Interviewer: Which surface of the target does this binder cover?

Designer: It covers a patch of loops, strand and helix on thioredoxin-1 from Sedimentisphaera, where exposed hydrophobic side chains lie among charged ones. The binder is a helical miniprotein of 64 residues. Every structure here, and every gain, loss or tie, is computed rather than measured.

Interviewer: The target sequence is: MNQESKATSIKELGSRIKNGTWLVMFAAEWSSPCMRQAEILEAVEDSLREMGLKTAQLSSENFPELAERWSILAYPTILIIRNGSVKCRLIGVQSAESIWKAADRINKKQN

The starting binder is: QAHYPFPDAPDEEFREKAYRQFRQVLEEEGLEDLRDYVEQLLPLMDENKARIFREALAQVLREQ

Here is the predicted structure of the unmutated complex.
Amino acid sequence: MNQESKATSIKELGSRIKNGTWLVMFAAEWSSPCMRQAEILEAVEDSLREMGLKTAQLSSENFPELAERWSILAYPTILIIRNGSVKCRLIGVQSAESIWKAADRINKKQN
Amino acid sequence: QAHYPFPDAPDEEFREKAYRQFRQVLEEEGLEDLRDYVEQLLPLMDENKARIFREALAQVLREQ
């Protein structure tokens, strides 16, 4: 399906993630673990969307200040962000089940 | 291509970055999340960097 795959300005992305629940993957370009993680994420995207989550994939090269702001020290890293606040951090390659369970947990817990 | 979470920087710079990131995670996400953050990162690093991470975590925890 579609995803927020196009690199956008830091301002545009920062504004959009302040509302709703987002699953954001930080990746390094040309990284085999990051390519594998992107494939896994694609496989679970429809389930995430049914929960009401939006997804985005960010390249560390295009968003270095955001990676610093969100304490990204390894790639891939997945953040689940609700209304601008980080609610979950998954570091390293994650299975579809791990991603789905984390998203389901955050989606079911309000505040 | 690989994960390169640890730039080729002097130990002191690495320590300062670790401390800054740990303070940030603690303040914004809480203590349990900070511990989980460090636990997830430790297996990705060599013994020297792991020692520095643990020392920085201990320092942050003492300041609480």

The first trial is Q40M, in the binder's second helix. Q40 hydrogen-bonds to the backbone of target R89 and I91 and rests against I91. Tell me if the substitution compromises binding.

Designer: Yes, predicted binding is badly compromised, and the binder has no reliable placement. Methionine is similar in length but lacks the amide, so the lost hydrogen bonds are a likely cause.

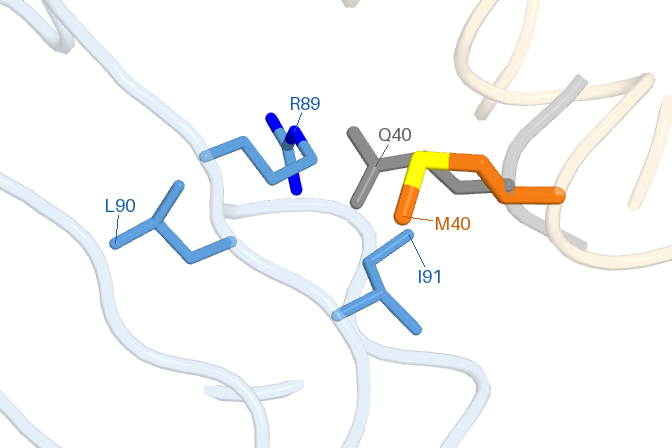
Q40M is shown near target R89, L90 and I91, with the old side chain gray, the new one orange and target residues blue. In every panel, a dashed line is a polar contact in that particular model; the text goes by what most predictions agree on, which may be fewer bonds.

Interviewer: On the same helix, L41 sits against target L73 and I91. Would the L41S variant outcompete the running best, still the starting design?

Designer: No, it is predicted to lose by a wide margin. No convincing complex emerges, probably because a small, polar serine cannot cover those two hydrophobic side chains.

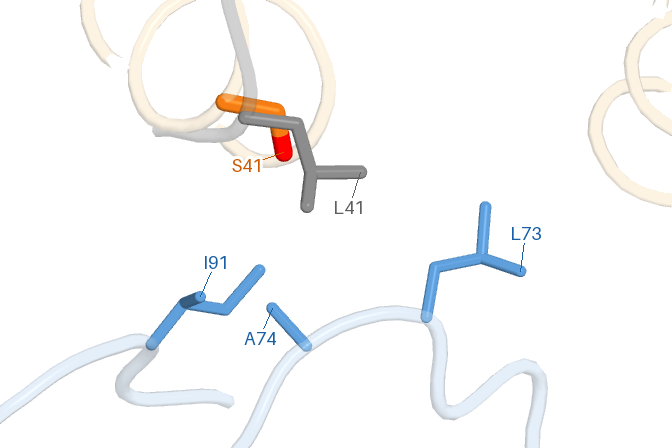
L41S is shown with target L73, A74 and I91.

Interviewer: Q1, in the binder's opening loop, has no lasting contact with the target. Does Q1M hurt binding?

Designer: Yes, it hurts predicted binding. M1 makes a backbone-to-backbone hydrogen bond with target V93, and binder P5 now meets target L73. These added contacts don't explain the decline.

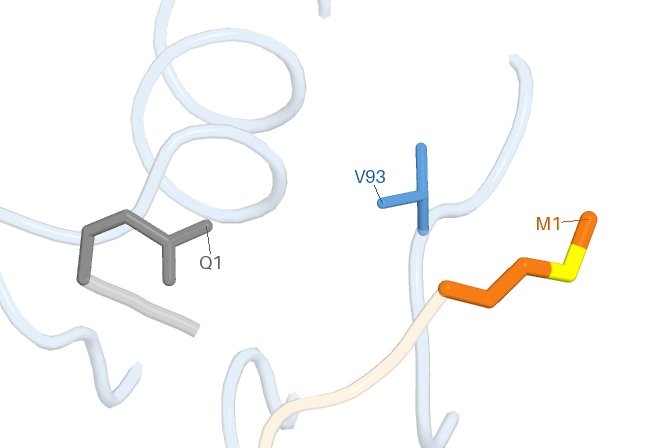
Q1M is shown beside target V93.

Interviewer: E29, in the binder's first helix, lies against target V86 and forms a salt bridge with target R89. Tell me if E29D compromises binding.

Designer: Yes, severely, in the prediction, which leaves the binding geometry uncertain. Aspartate keeps the charge but is one carbon shorter, which suggests that reach matters here.

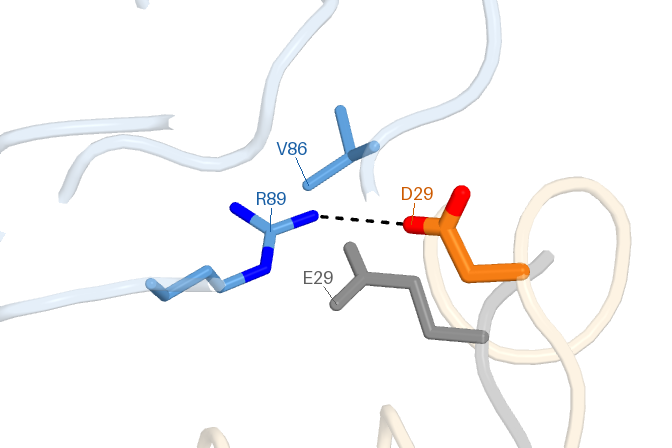
E29D is shown with target V86 and R89.

Interviewer: Back at binder Q1, with no steady partner, would Q1E outcompete the running best?

Designer: Yes, it is expected to, and it becomes the running best. E1 makes a backbone hydrogen bond with target V93. Methionine does too, so the advantage more likely comes from placing a negative charge near target R36.

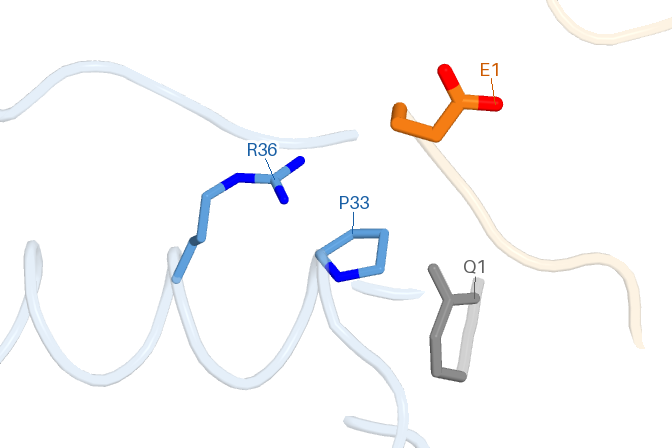
Q1E is shown near target P33 and R36.

Interviewer: With E1 carried forward, the next trial is Q24T in the first helix. Q24 hydrogen-bonds to target S71 and the backbone of target E68 and R69. Does the substitution hurt binding?

Designer: Yes, modelled binding weakens. T24 only grazes target R69 and S71. Threonine is polar, but probably too short to span the gap that glutamine bridges.

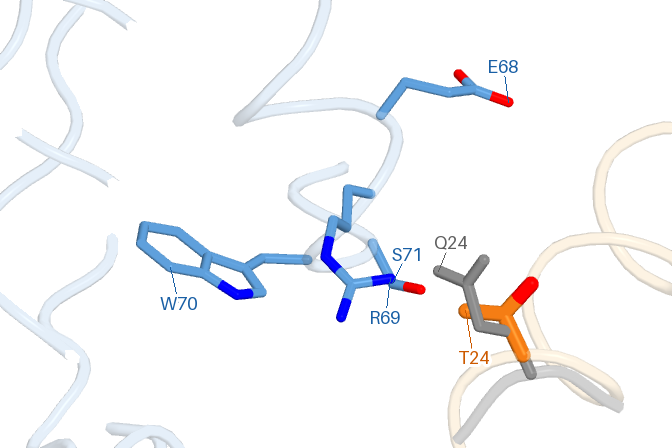
Q24T is shown with target E68, R69, W70 and S71.

Interviewer: E29D comes up again, now alongside E1, changing the glutamate that meets target V86 and R89. Tell me if it compromises binding here.

Designer: Yes, the predicted loss is again large, with no dependable bound arrangement. The gain at the binder's tip apparently cannot offset a shorter side chain here.

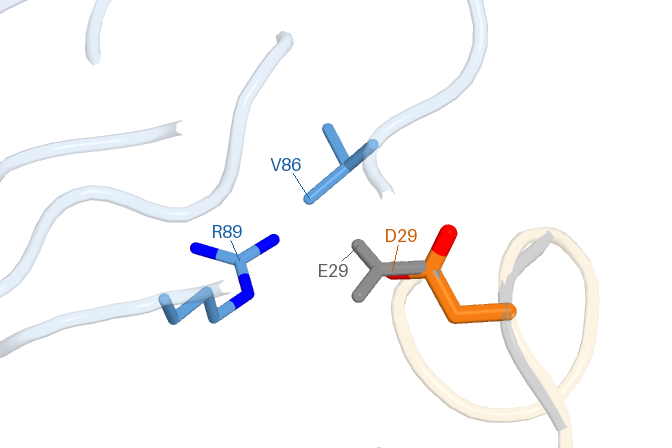
E29D is shown beside target V86 and R89.

Interviewer: Binder E1 has its backbone bond to target V93. Would E1S outcompete the running best?

Designer: No, it is predicted to fall far behind. S1 merely brushes target P33, P76, G92 and V93, and the hydrogen bond is gone. The longer, charged glutamate may help hold the end of the chain in place.

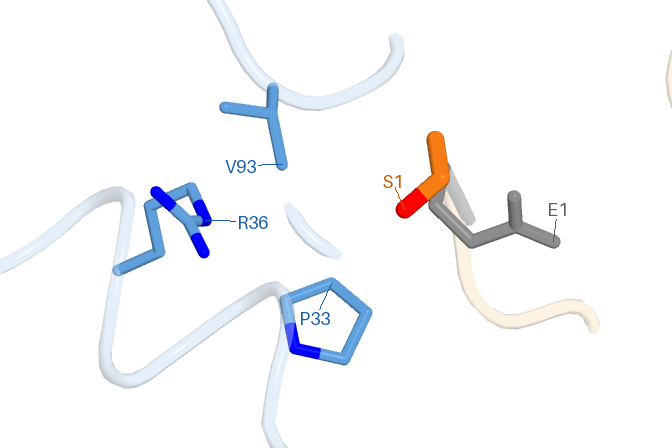
E1S is shown with target P33, R36 and V93.

Interviewer: D36, in the binder's second helix, makes only glancing contact with target R89. Does D36S hurt binding?

Designer: No, predicted binding is essentially unchanged, and the running best keeps D36. Serine has no persistent contact, so this position seems to contribute little, even with an arginine nearby.

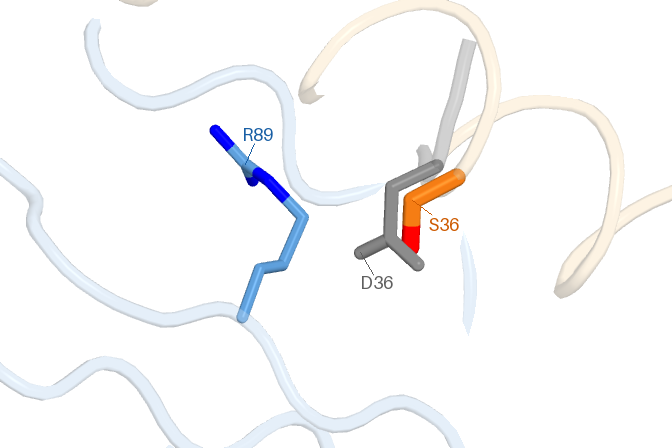
D36S is shown near target R89.

Interviewer: Its neighbour Y37 hydrogen-bonds to the backbone of target S71 and presses against target S71, L73 and R89. Tell me if Y37S compromises binding.

Designer: Yes, computed binding drops sharply, and the binder cannot be placed with confidence. Serine keeps a hydroxyl, but presumably lacks both the reach to deliver it and the ring's broad packing surface.

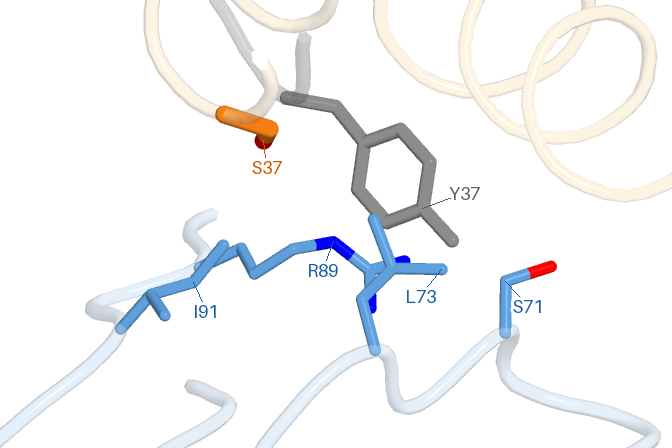
Y37S is shown with target S71, L73, R89 and I91.

Interviewer: L41F changes the binder leucine that covers target L73 and I91. Would that variant outcompete the running best?

Designer: No, it is expected to lose heavily, with no well-defined complex. Phenylalanine is hydrophobic, but bulkier and flatter. Taken with the serine result, this suggests the site selects for size and shape as well as greasiness.

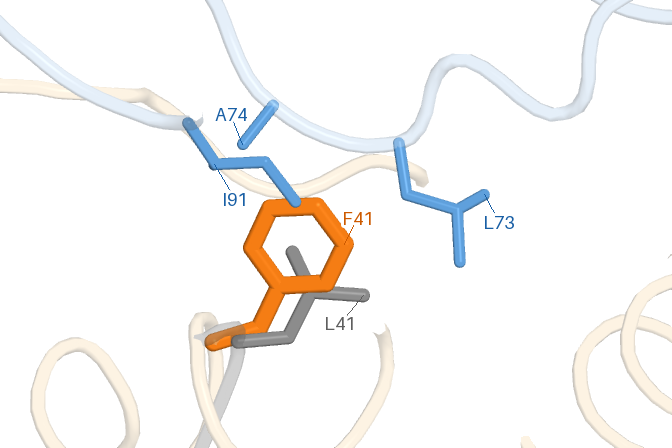
L41F is shown beside target L73, A74 and I91.

Interviewer: E1K reverses the charge of the binder residue whose backbone pairs with target V93. Does it hurt binding?

Designer: Yes, it greatly hurts predicted binding, although the backbone bond survives and binder Y4 gains contact with target L73. Repulsion from target R36 is a plausible reason, and fits glutamate doing best among the residues tried here.

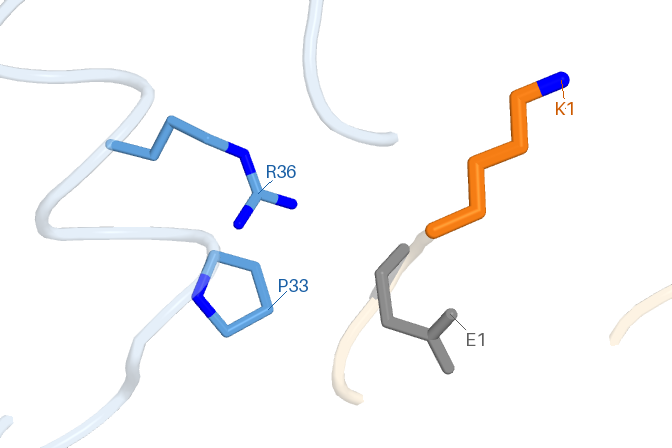
E1K is shown near target P33 and R36.

Interviewer: E29Q puts an amide on the binder side chain that touches target V86 and pairs with target R89. Tell me if it compromises binding.

Designer: Yes, predicted binding is far poorer, and no trustworthy placement appears. Glutamine has the length without the charge, and aspartate the charge without the length. The salt bridge seems to need both.

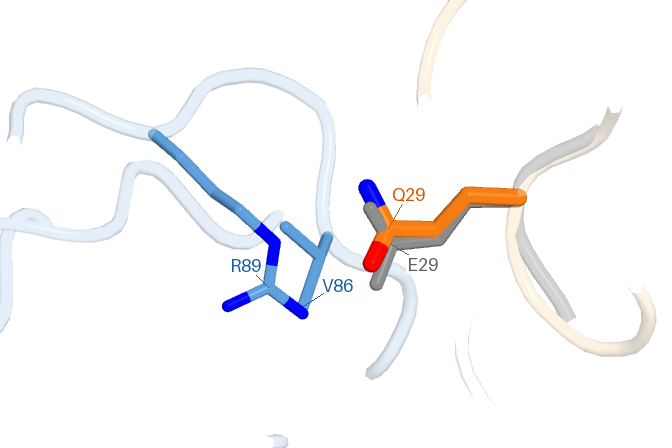
E29Q is shown with target V86 and R89.

Interviewer: V25, in the binder's first helix, lightly touches target S71 and R89. Would V25L outcompete the running best?

Designer: No, it is predicted to lose. Leucine makes the same faint contacts, so they don't explain the result.

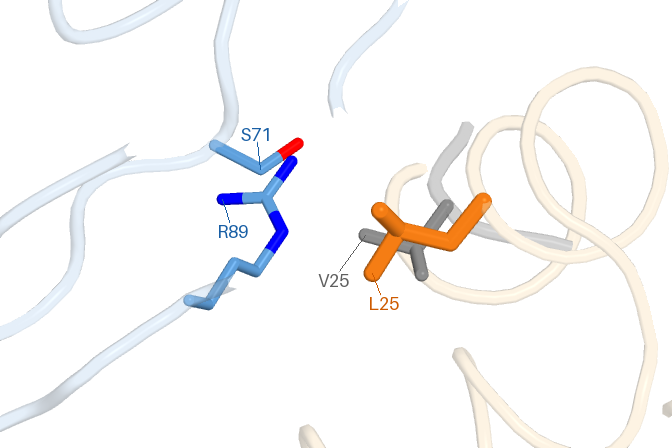
V25L is shown near target S71 and R89.

Interviewer: Binder Q24 still bonds to target S71 and the backbone of target E68 and R69. Does Q24E hurt binding?

Designer: Yes, the computed loss is large, and the complex is no longer clearly defined. Glutamate cannot donate hydrogen bonds to backbone carbonyls, and it brings negative charge near target E68. Together with threonine, it points to a need for a long hydrogen-bond donor.

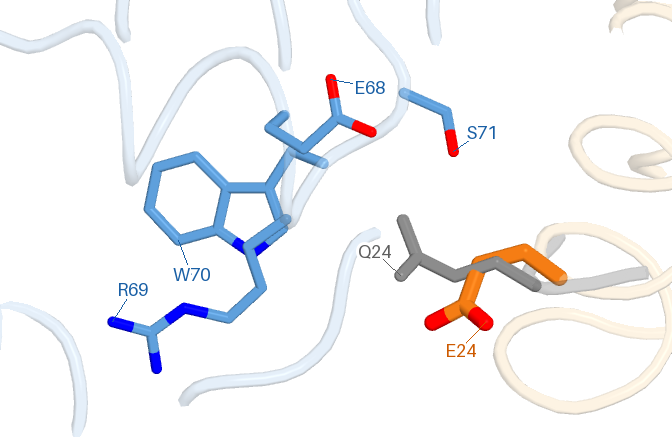
Q24E is shown with target E68, R69, W70 and S71.

Interviewer: H3, in the binder's opening loop, leans on target Y75, and their backbones share a hydrogen bond. Tell me if H3Y compromises binding.

Designer: It doesn't; it strengthens predicted binding and joins E1 in the running best. Y3 keeps both interactions and also reaches target A28. Elsewhere, binder Y37 gains contact with target I91, and binder F53 with target L73. The larger ring may fill this edge better and help seat the helices.

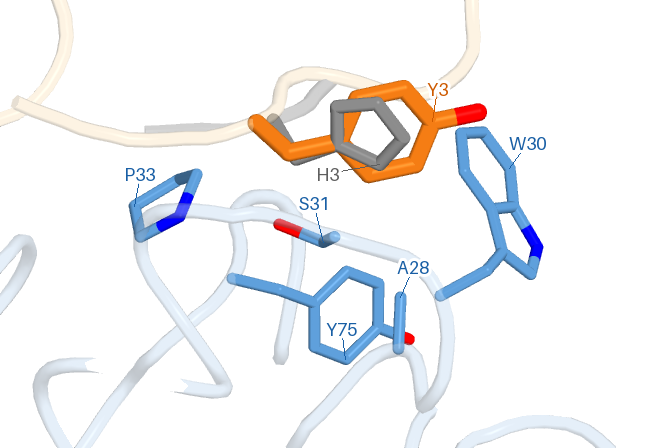
H3Y is shown with target A28, W30, S31, P33 and Y75.

Interviewer: Binder Y37 now contacts target S71, L73, R89 and I91, keeping its bond to the S71 backbone. Would Y37S outcompete this running best?

Designer: No, it is expected to be far weaker. S37 only skims target R89 and I91. Binder Q21 also loses its hydrogen bonds to target E68 and S71, and binder Q24 its bond to the E68 backbone. The ring therefore seems to support the neighbouring helix's contacts as well as its own.

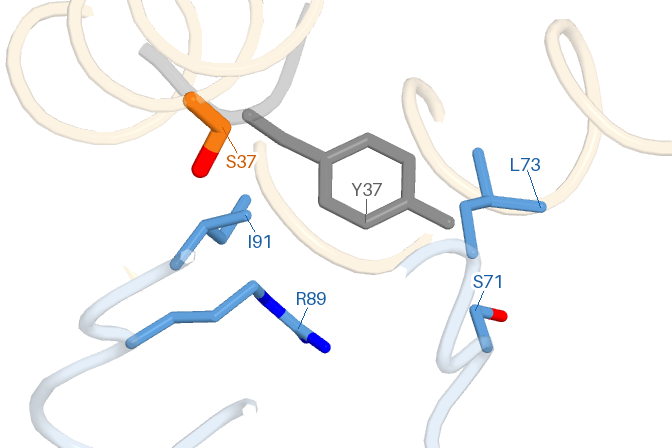
Y37S is shown beside target S71, L73, R89 and I91.

Interviewer: E29K reverses the binder's charge where it meets target V86 and bridges to target R89. Does it hurt binding?

Designer: Yes, predicted binding suffers badly, with no credible bound position. Lysine would face a positive arginine, probably turning attraction into repulsion.

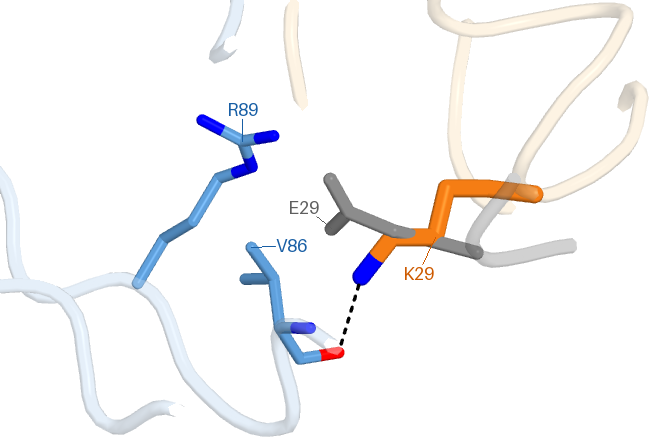
E29K is shown with target V86 and R89.

Interviewer: Q21, in the binder's first helix, hydrogen-bonds to target E68 and S71, including the S71 backbone, and lies against target S71 and L73. Tell me if Q21F compromises binding.

Designer: It doesn't; modelled binding strengthens, and the substitution is kept. F21 gives up those hydrogen bonds and rests on target S71, L73 and R89. Binder E28 trades its salt bridge with target R69 for a bond to the backbone of target V86. Binder E29 reaches target K87, and binder Y37 bonds to the backbone of target R89. Meanwhile, binder K17 leaves target L73, and binder Q24 loses its bond to the backbone of target E68. The ring's packing and the closer engagement of the target's strand plausibly outweigh the losses.

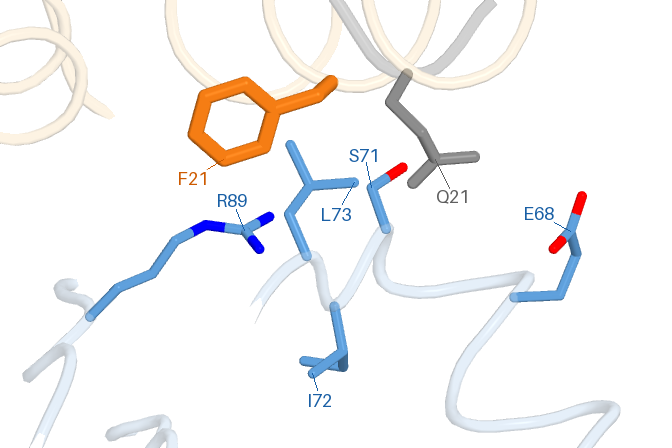
Q21F is shown with target E68, S71, I72, L73 and R89.

Interviewer: Which design is best overall?

Designer: The one carrying Q1E, H3Y and Q21F, which is predicted to bind far better than the start and has a confidently modelled interface. Its sequence is: EAYYPFPDAPDEEFREKAYRFFRQVLEEEGLEDLRDYVEQLLPLMDENKARIFREALAQVLREQ

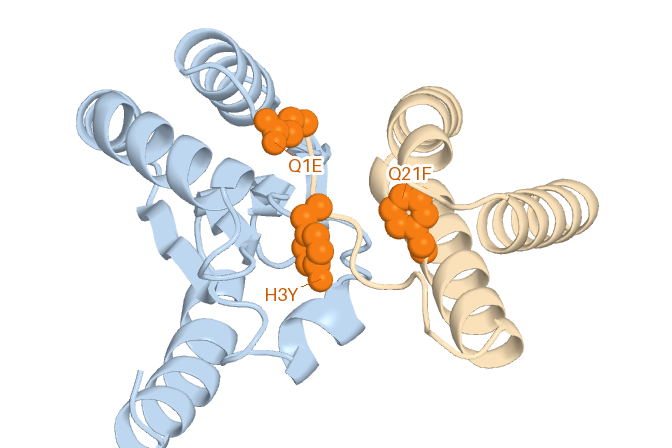
The final complex is shown with the target pale blue, the binder pale orange and the side chains changed by Q1E, H3Y and Q21F as orange spheres.

Interviewer: What does this target want from a binder?

Designer: The predictions favor a hydrophobic centre over target L73 and I91. Binder F6, F21, L41 and F53 gather around L73, while binder Y37 and L41 cover I91. Aromatic rings suit positions 21 and 37, whereas 41 does best with leucine.

Around that centre, they favor polar side chains of the proper length and charge. Binder E29 pairs with target R89, and binder Q24 bonds to target S71 and the R69 backbone. In the opening loop, tyrosine at 3 lies against target A28 and Y75, and glutamate at 1 forms a salt bridge with target R36 in the final model. Glutamine is preferred over methionine at 40 in the starting design, although it is not among the final contacts.

The predictions argue against shortening, neutralising or reversing binder E29, making Q24 short or acidic, removing the ring at 37, or placing serine or phenylalanine at 41. They also disfavor leucine at 25 and methionine, serine or lysine at 1. Hydrogen bonds are best weighed site by site, since this target appears to want them from position 24 but prefers a ring at 21.